# A helical minibinder on a VapC9 PIN-like protein

The binder covers a mostly helical surface of the VapC9 PIN-like domain-containing protein from Ignicoccus. Aliphatic side chains form the middle of this surface, and arginines and a lysine stand around its rim.

Target sequence: MKEISVRDIESSPRSYVLVDTSVLMLIEERANVLEDLTSRGLKCVVTTTVLRELEKLSKMGGRKGLAARLALKVVQSSCYVLPTEGRKWADEELVDIALRYSVPVATADLELRRKLLRKVPTFYYRKTQRRMESDDYFEI

Starting binder, 81 residues: NERDEIIREIINKVKNKMKESDENINDIILFVYDIVDEFMDPEDDDDDDDDDDEYKDEIFDKFLDELEDFLDAFIEKKKQQ

Co-folded model of the target and the binder:
Amino acid sequence: MKEISVRDIESSPRSYVLVDTSVLMLIEERANVLEDLTSRGLKCVVTTTVLRELEKLSKMGGRKGLAARLALKVVQSSCYVLPTEGRKWADEELVDIALRYSVPVATADLELRRKLLRKVPTFYYRKTQRRMESDDYFEI
Amino acid sequence: NERDEIIREIINKVKNKMKESDENINDIILFVYDIVDEFMDPEDDDDDDDDDDEYKDEIFDKFLDELEDFLDAFIEKKKQQ
């Protein structure tokens, strides 16, 4: 797994996208959403707090556990890992990082989207179209 | 036994998928999810009335571990390309 630092992000914040657990678990919906982000030239970043959430989910049985195990393989192959202190809830931590460093965020969580909308570039999941779409506010 | 044959069949289907095209890892992951989901009995998974949870979890975990070993080898091969 490839690590990245906040200094790397600071040098080119719009080259990265912070991806939360909700996006990674879209495997359960059969949605290939990371392609929507990487086709735009964005590099996937996952915090160690999000990684621990996936690891916890991966110990569950059934479809959720399967999806989380597979999501860990996606992160290993396709994402950078940003080490964090892990002293906050994953969504609070992600908001703090995104706002502090002006880093784009991808999420399928409506509450997290609301906190970030018009403050940083935000990619959100459109369930009916099964793809990630960008916030038009930052296209300019 | 039958579980070993099912695992081998799934791995062969994944190998065939990879041969058909230069698939990225995400497409292969979704294909694997689809196959394993069909293997999982929806009624057994949702019912939770199974008296032998540890036995089921152990067999399923061993199956997933073998599948993950195969996926790890594939991921490592793609890194070298």

Binder helix 2 lays I29, L30, V32, Y33 and V36 across the target's I27, L66, L70 and V74, while its D34 and D37 pair with the target's R30, and D37 also with R63. Helix 4 presents further acidic side chains to the target's R69 and K73.

All structures and binding changes here are a computer model's predictions, not measurements. Each mutant is made from the baseline, the best design so far, and compared with it.

## The approach to helix 2

N24T ranks higher than the starting design and becomes the baseline. In the loop before helix 2, the asparagine only grazes the target's E35, and the threonine has no lasting partner. Nearby, binder N26 gains a hydrogen bond to the target's N32, so the benefit may be indirect.

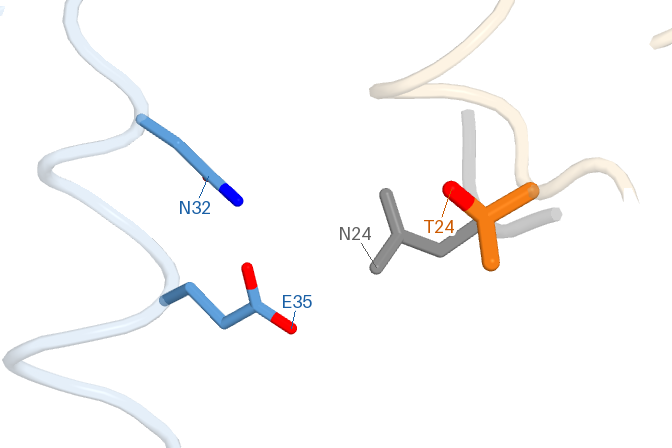
N24T near target N32 and E35, with the old side chain gray, the new one orange and the target's residues blue. The close-ups each come from a single predicted structure, whose polar contacts are dashed; the description keeps to bonds found in a majority of the models.

## Helices 2 and 4 along the charged rim

The mutant N26Q, D37N and E68R scores far below the baseline. Q26 keeps the hydrogen bond to target N32, but neutral N37 loses the salt bridges to target R30 and R63, and R68 loses the one to target R69. Making the binder more positive opposite a basic rim is a plausible cause, though the edits cannot be separated.

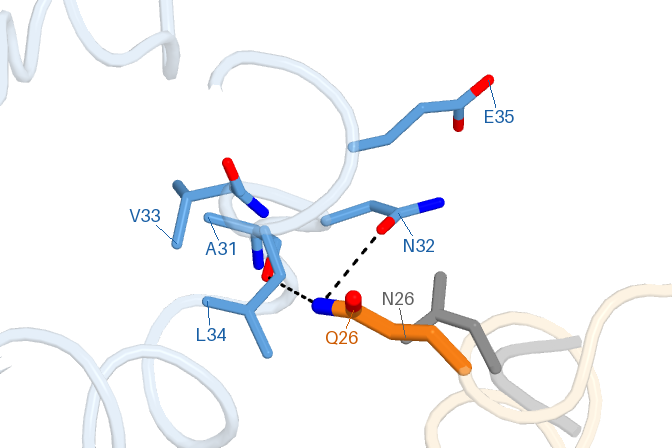
N26Q beside target residues A31 to E35.

L71S with I75N is expected to hurt greatly. In the baseline, these helix 4 residues lie near target K73, with L71 also brushing L70 and I75 resting on S77. The mutant cannot be placed reliably on the target, perhaps because polar side chains remove nonpolar surface needed for docking or folding.

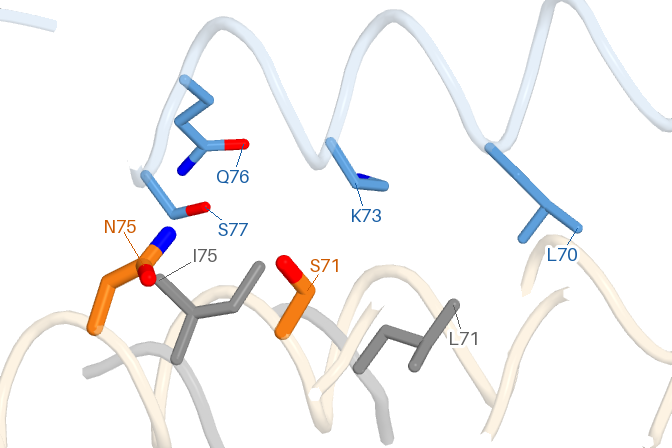
I75N and L71S laid onto the earlier design's pose, with target L70, K73, Q76 and S77.

Together, L30E, M40I and E68L rank far lower. Binder L30 normally sits against target I27, R30 and N32, the loop residue M40 against G62, R63 and L66, and E68 against R69 and K73. The new arrangement is too uncertain to read, although partly burying a carboxylate at position 30 could be costly.

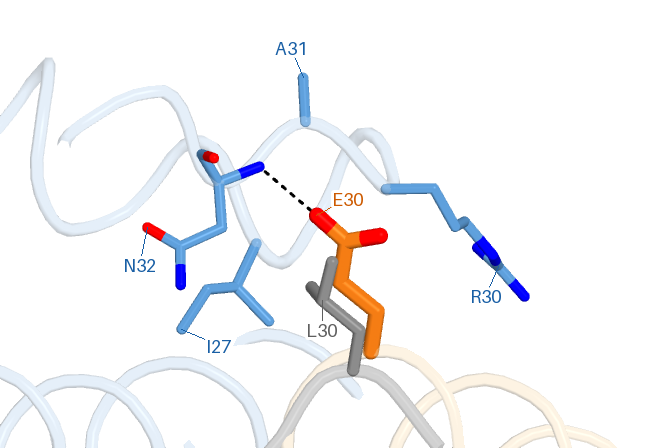
L30E with target I27, R30, A31 and N32.

Combining L30Q, E68L and L71F is computed to be highly unfavorable. Again no dependable complex emerges. Glutamine puts a polar group where leucine meets target I27, and phenylalanine adds bulk near target L70 and K73; either might disturb the fit.

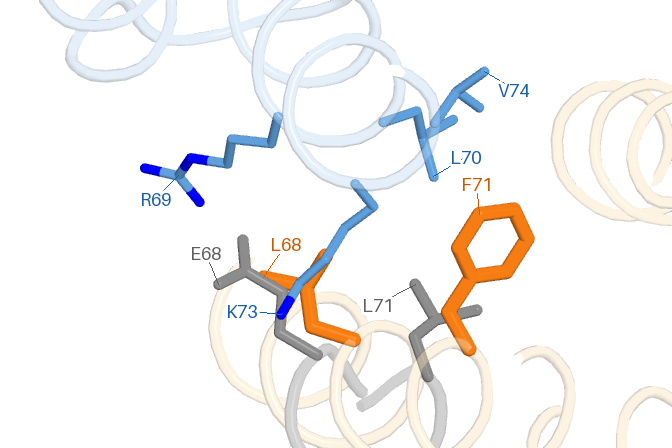
E68L and L71F with target R69, L70, K73 and V74.

With E68K and K79S, the modelled interaction gets much weaker. Binder position 79 gives up only a glancing contact with target Q76. Position 68 loses its salt bridge to target R69 and most of its contact with K73, while binder F60 comes to rest on R69. Repulsion between the new lysine and the basic rim is a likely contributor.

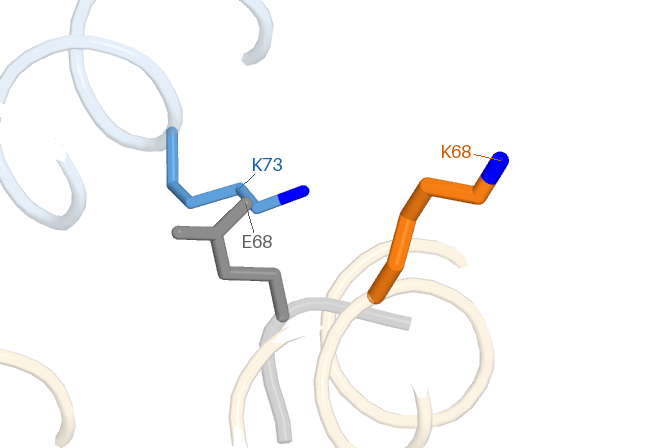
E68K beside target K73, with the old binder laid onto the new pose.

The mutant M40S, D41E and E68D scores below the baseline. Serine loses the methionine's contacts with target G62, R63 and L66, while E41 gains a salt bridge to R63. The shorter D68 pairs with target K73 instead of R69. The new ion pairs apparently do not make up for what is lost.

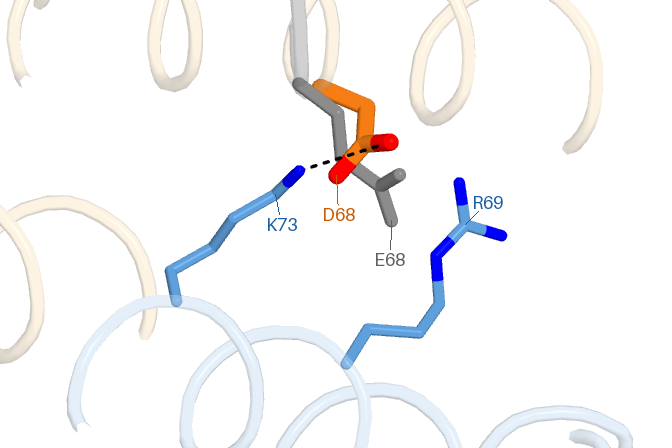
E68D with target R69 and K73.

M40I with L71F ranks far lower. No trustworthy placement shows what replaces the old contacts around target R63 and K73. A branched residue in place of the flexible loop methionine, or a ring in helix 4, could spoil the fit even though both are hydrophobic.

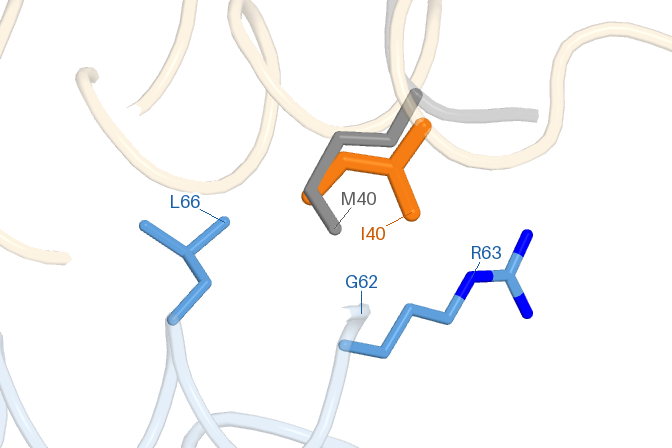
M40I with target G62, R63 and L66.

E68L alone scores about level with the baseline and is not kept. Leucine loses the salt bridge to target R69 but still lies against K73. That bridge thus seems dispensable, which points to positive charge, or to the accompanying edits, in the earlier losses involving binder position 68.

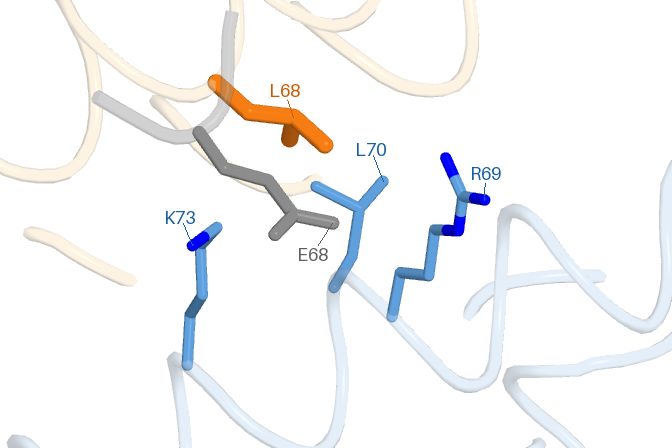
E68L with target R69, L70 and K73.

The pair L64A and D65E is computed to be strongly unfavorable. Alanine scarcely reaches target R69, on which the leucine rests, and E65 fails to keep the aspartate's salt bridge to it. Binder F60 also replaces M40 against target G62. Lost support for the arginine may be responsible.

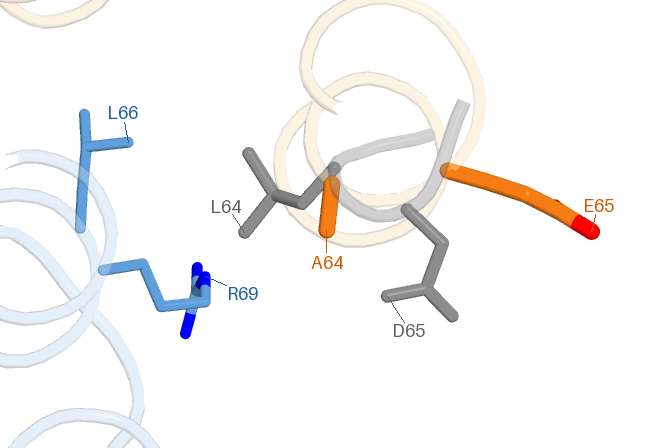
L64A and D65E with target L66 and R69.

D61Y with D65S is expected to hurt. Both aspartates on helix 4 form salt bridges to target R69, and both bridges disappear. Tyrosine only skims target K59, M60 and R69, and serine has no steady partner, apparently a poor exchange for charge pairing.

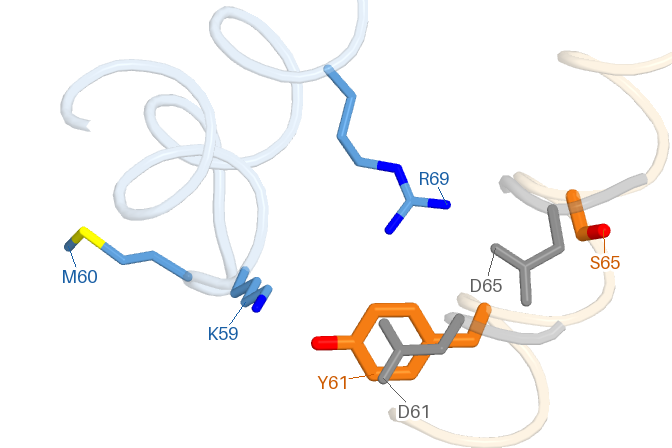
D61Y and D65S with target K59, M60 and R69.

## The central patch and its flanks

Y33L with D41N makes the modelled interaction much weaker. Binder Y33 spans target I27, E28, R30, L66, A67 and L70, whereas leucine reaches only I27, L66 and L70. Binder V32 and M40 also part from target L70 and G62, respectively. Since position 41 loses only a faint contact with target R63, the missing ring is the likelier cause, though it is not tested alone.

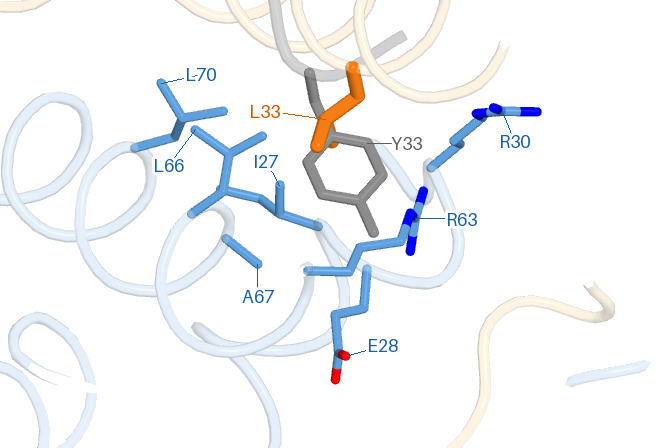
Y33L among target I27, E28, R30, R63, L66, A67 and L70.

The mutant D61E and L71I scores above the baseline, and both edits are carried forward. E61 preserves the salt bridge to target R69. I71 settles against target K73, which the leucine hardly meets, while binder I75 loses contact with that lysine. Either conservative change could refine the fit of helix 4.

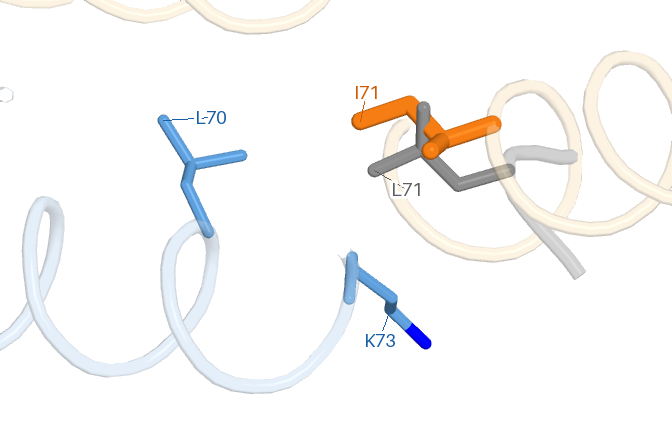
L71I with target L70 and K73.

Y33Q, D37E and D72Q together rank far lower. The edits remove the central ring, lengthen the acid that pairs with target R30 and R63, and neutralize a partner of target K73. Any of these could matter, but the predicted complex is too uncertain to say which.

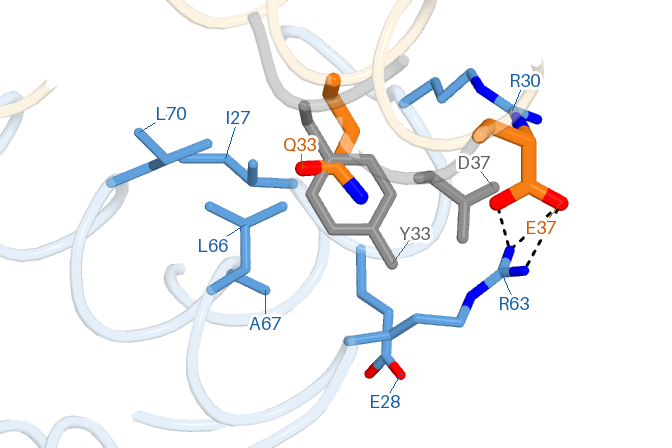
Y33Q and D37E among target I27, E28, R30, R63, L66, A67 and L70.

## The periphery and the face of helix 4

The combination I11K, D49E and E66D is computed to be favorable and becomes the baseline. These binder positions lie in helices 1, 3 and 4, and none holds a steady contact with the target before or after. Their contacts do not explain the gain.

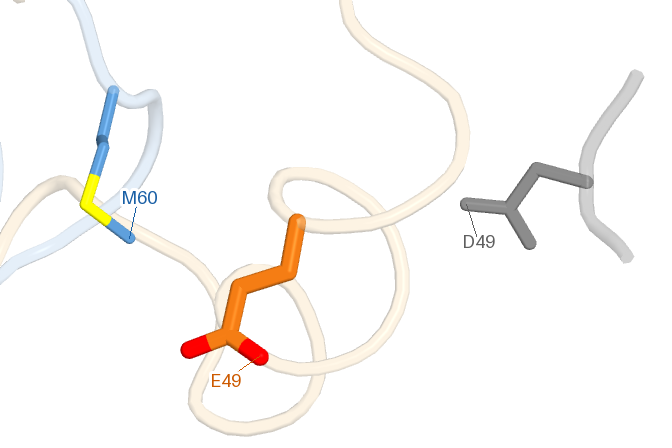
D49E and target M60, with the old binder laid onto the new pose.

With D41N, L64V and I71N, the mutant scores far below the baseline. Beforehand, binder D41 makes a backbone hydrogen bond with target R63, L64 leans on R69 and I71 on K73. The mutant has no reliable docking geometry; a shorter side chain at 64 and a polar one at 71 may undermine the packing of helix 4.

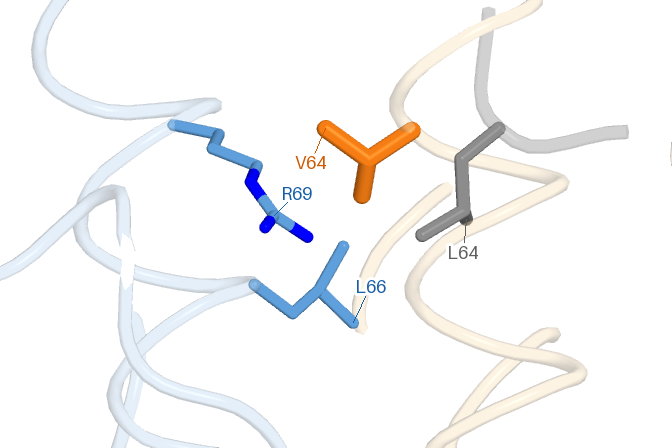
L64V with target L66 and R69.

D65Q with E68L leaves the ranking essentially unchanged, and the baseline stays. Here binder D65 only brushes target R69, so glutamine has little to lose. L68 gives up salt bridges to target R69 and K73 but still lies against both, suggesting that packing can serve at this position. Binder D37 and D45 also lose some contact with target R63, at no evident net cost.

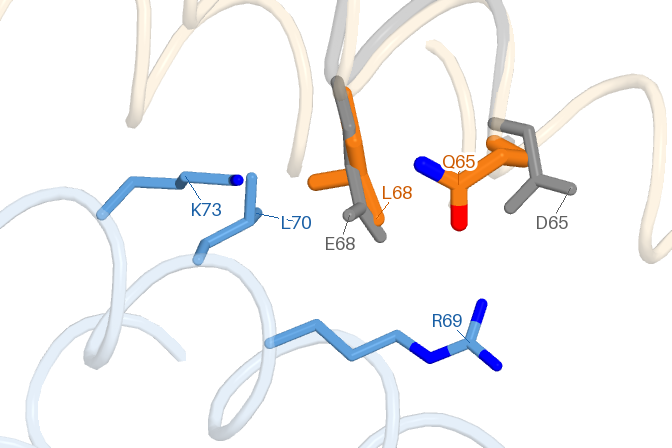
E68L and D65Q with target R69, L70 and K73.

L64F weakens the modelled interaction. The ring keeps the leucine's contact with target R69 and adds L66 and L70, but binder D37, M40 and D45 each lose an interaction with target R63. The extra bulk may shift the binder enough to loosen that neighboring site.

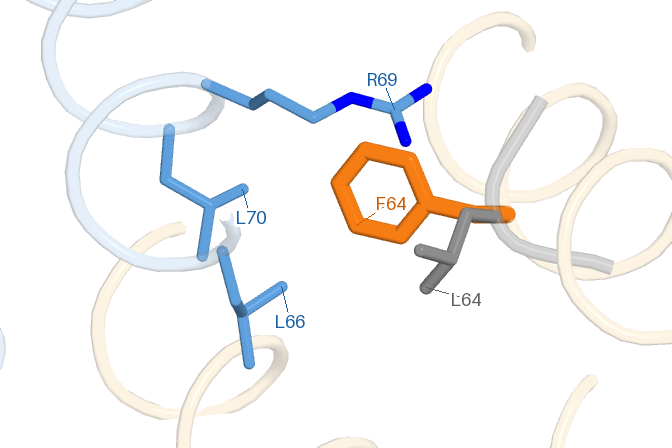
L64F with target L66, R69 and L70.

D4V with I25L scores about the same as the baseline and is not adopted. Binder position 4, in helix 1, has no steady target partner in either form. In helix 2, I25 grazes target S77, and leucine also grazes K73, V74 and S78, contacts that seem too light to matter.

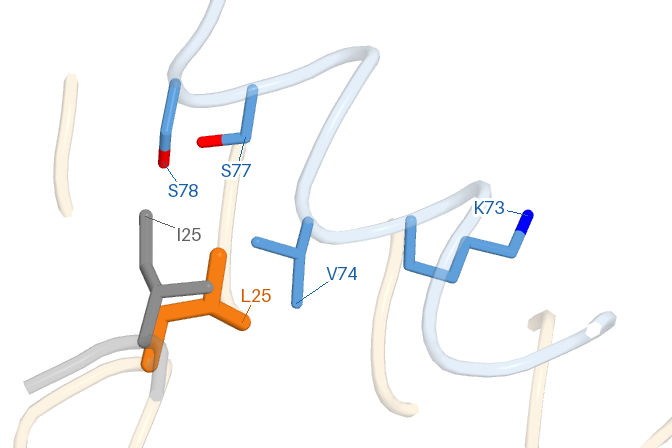
I25L with target K73, V74, S77 and S78.

## The interface as a whole

The best design carries I11K, N24T, D49E, D61E, E66D and L71I. It ranks far above the start, and its interface is predicted with confidence.

Final binder: NERDEIIREIKNKVKNKMKESDETINDIILFVYDIVDEFMDPEDDDDDEDDDDEYKDEIFEKFLDDLEDFIDAFIEKKKQQ

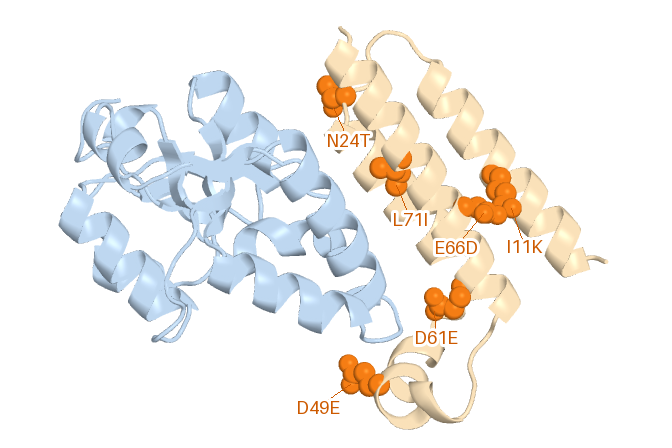
The final complex, with the target pale blue, the binder pale orange and side chains that differ from the start as orange spheres.

The predictions favor a hydrophobic center bordered by acids. On binder helix 2, that means a broad aromatic at position 33, with aliphatic residues at 29, 30, 32 and 36 covering target I27, L66, L70 and V74. At the edge, binder N26 hydrogen-bonds to target N32. The binder's acids at 34, 37 and 45 meet target R30 and R63, with a flexible methionine at 40 alongside.

On helix 4, the favored pattern is acids at 61 and 72 for target R69 and K73, with leucine at 64 and isoleucine at 71 and 75. Binder position 68 accepts glutamate or leucine.

The predictions disfavor phenylalanine at 64. On the less direct evidence of combined edits, they also argue against positive charge at 68, smaller residues at 33 or 64, polar residues at 30, 71 or 75, a ring at 71, and replacing binder D37 or M40.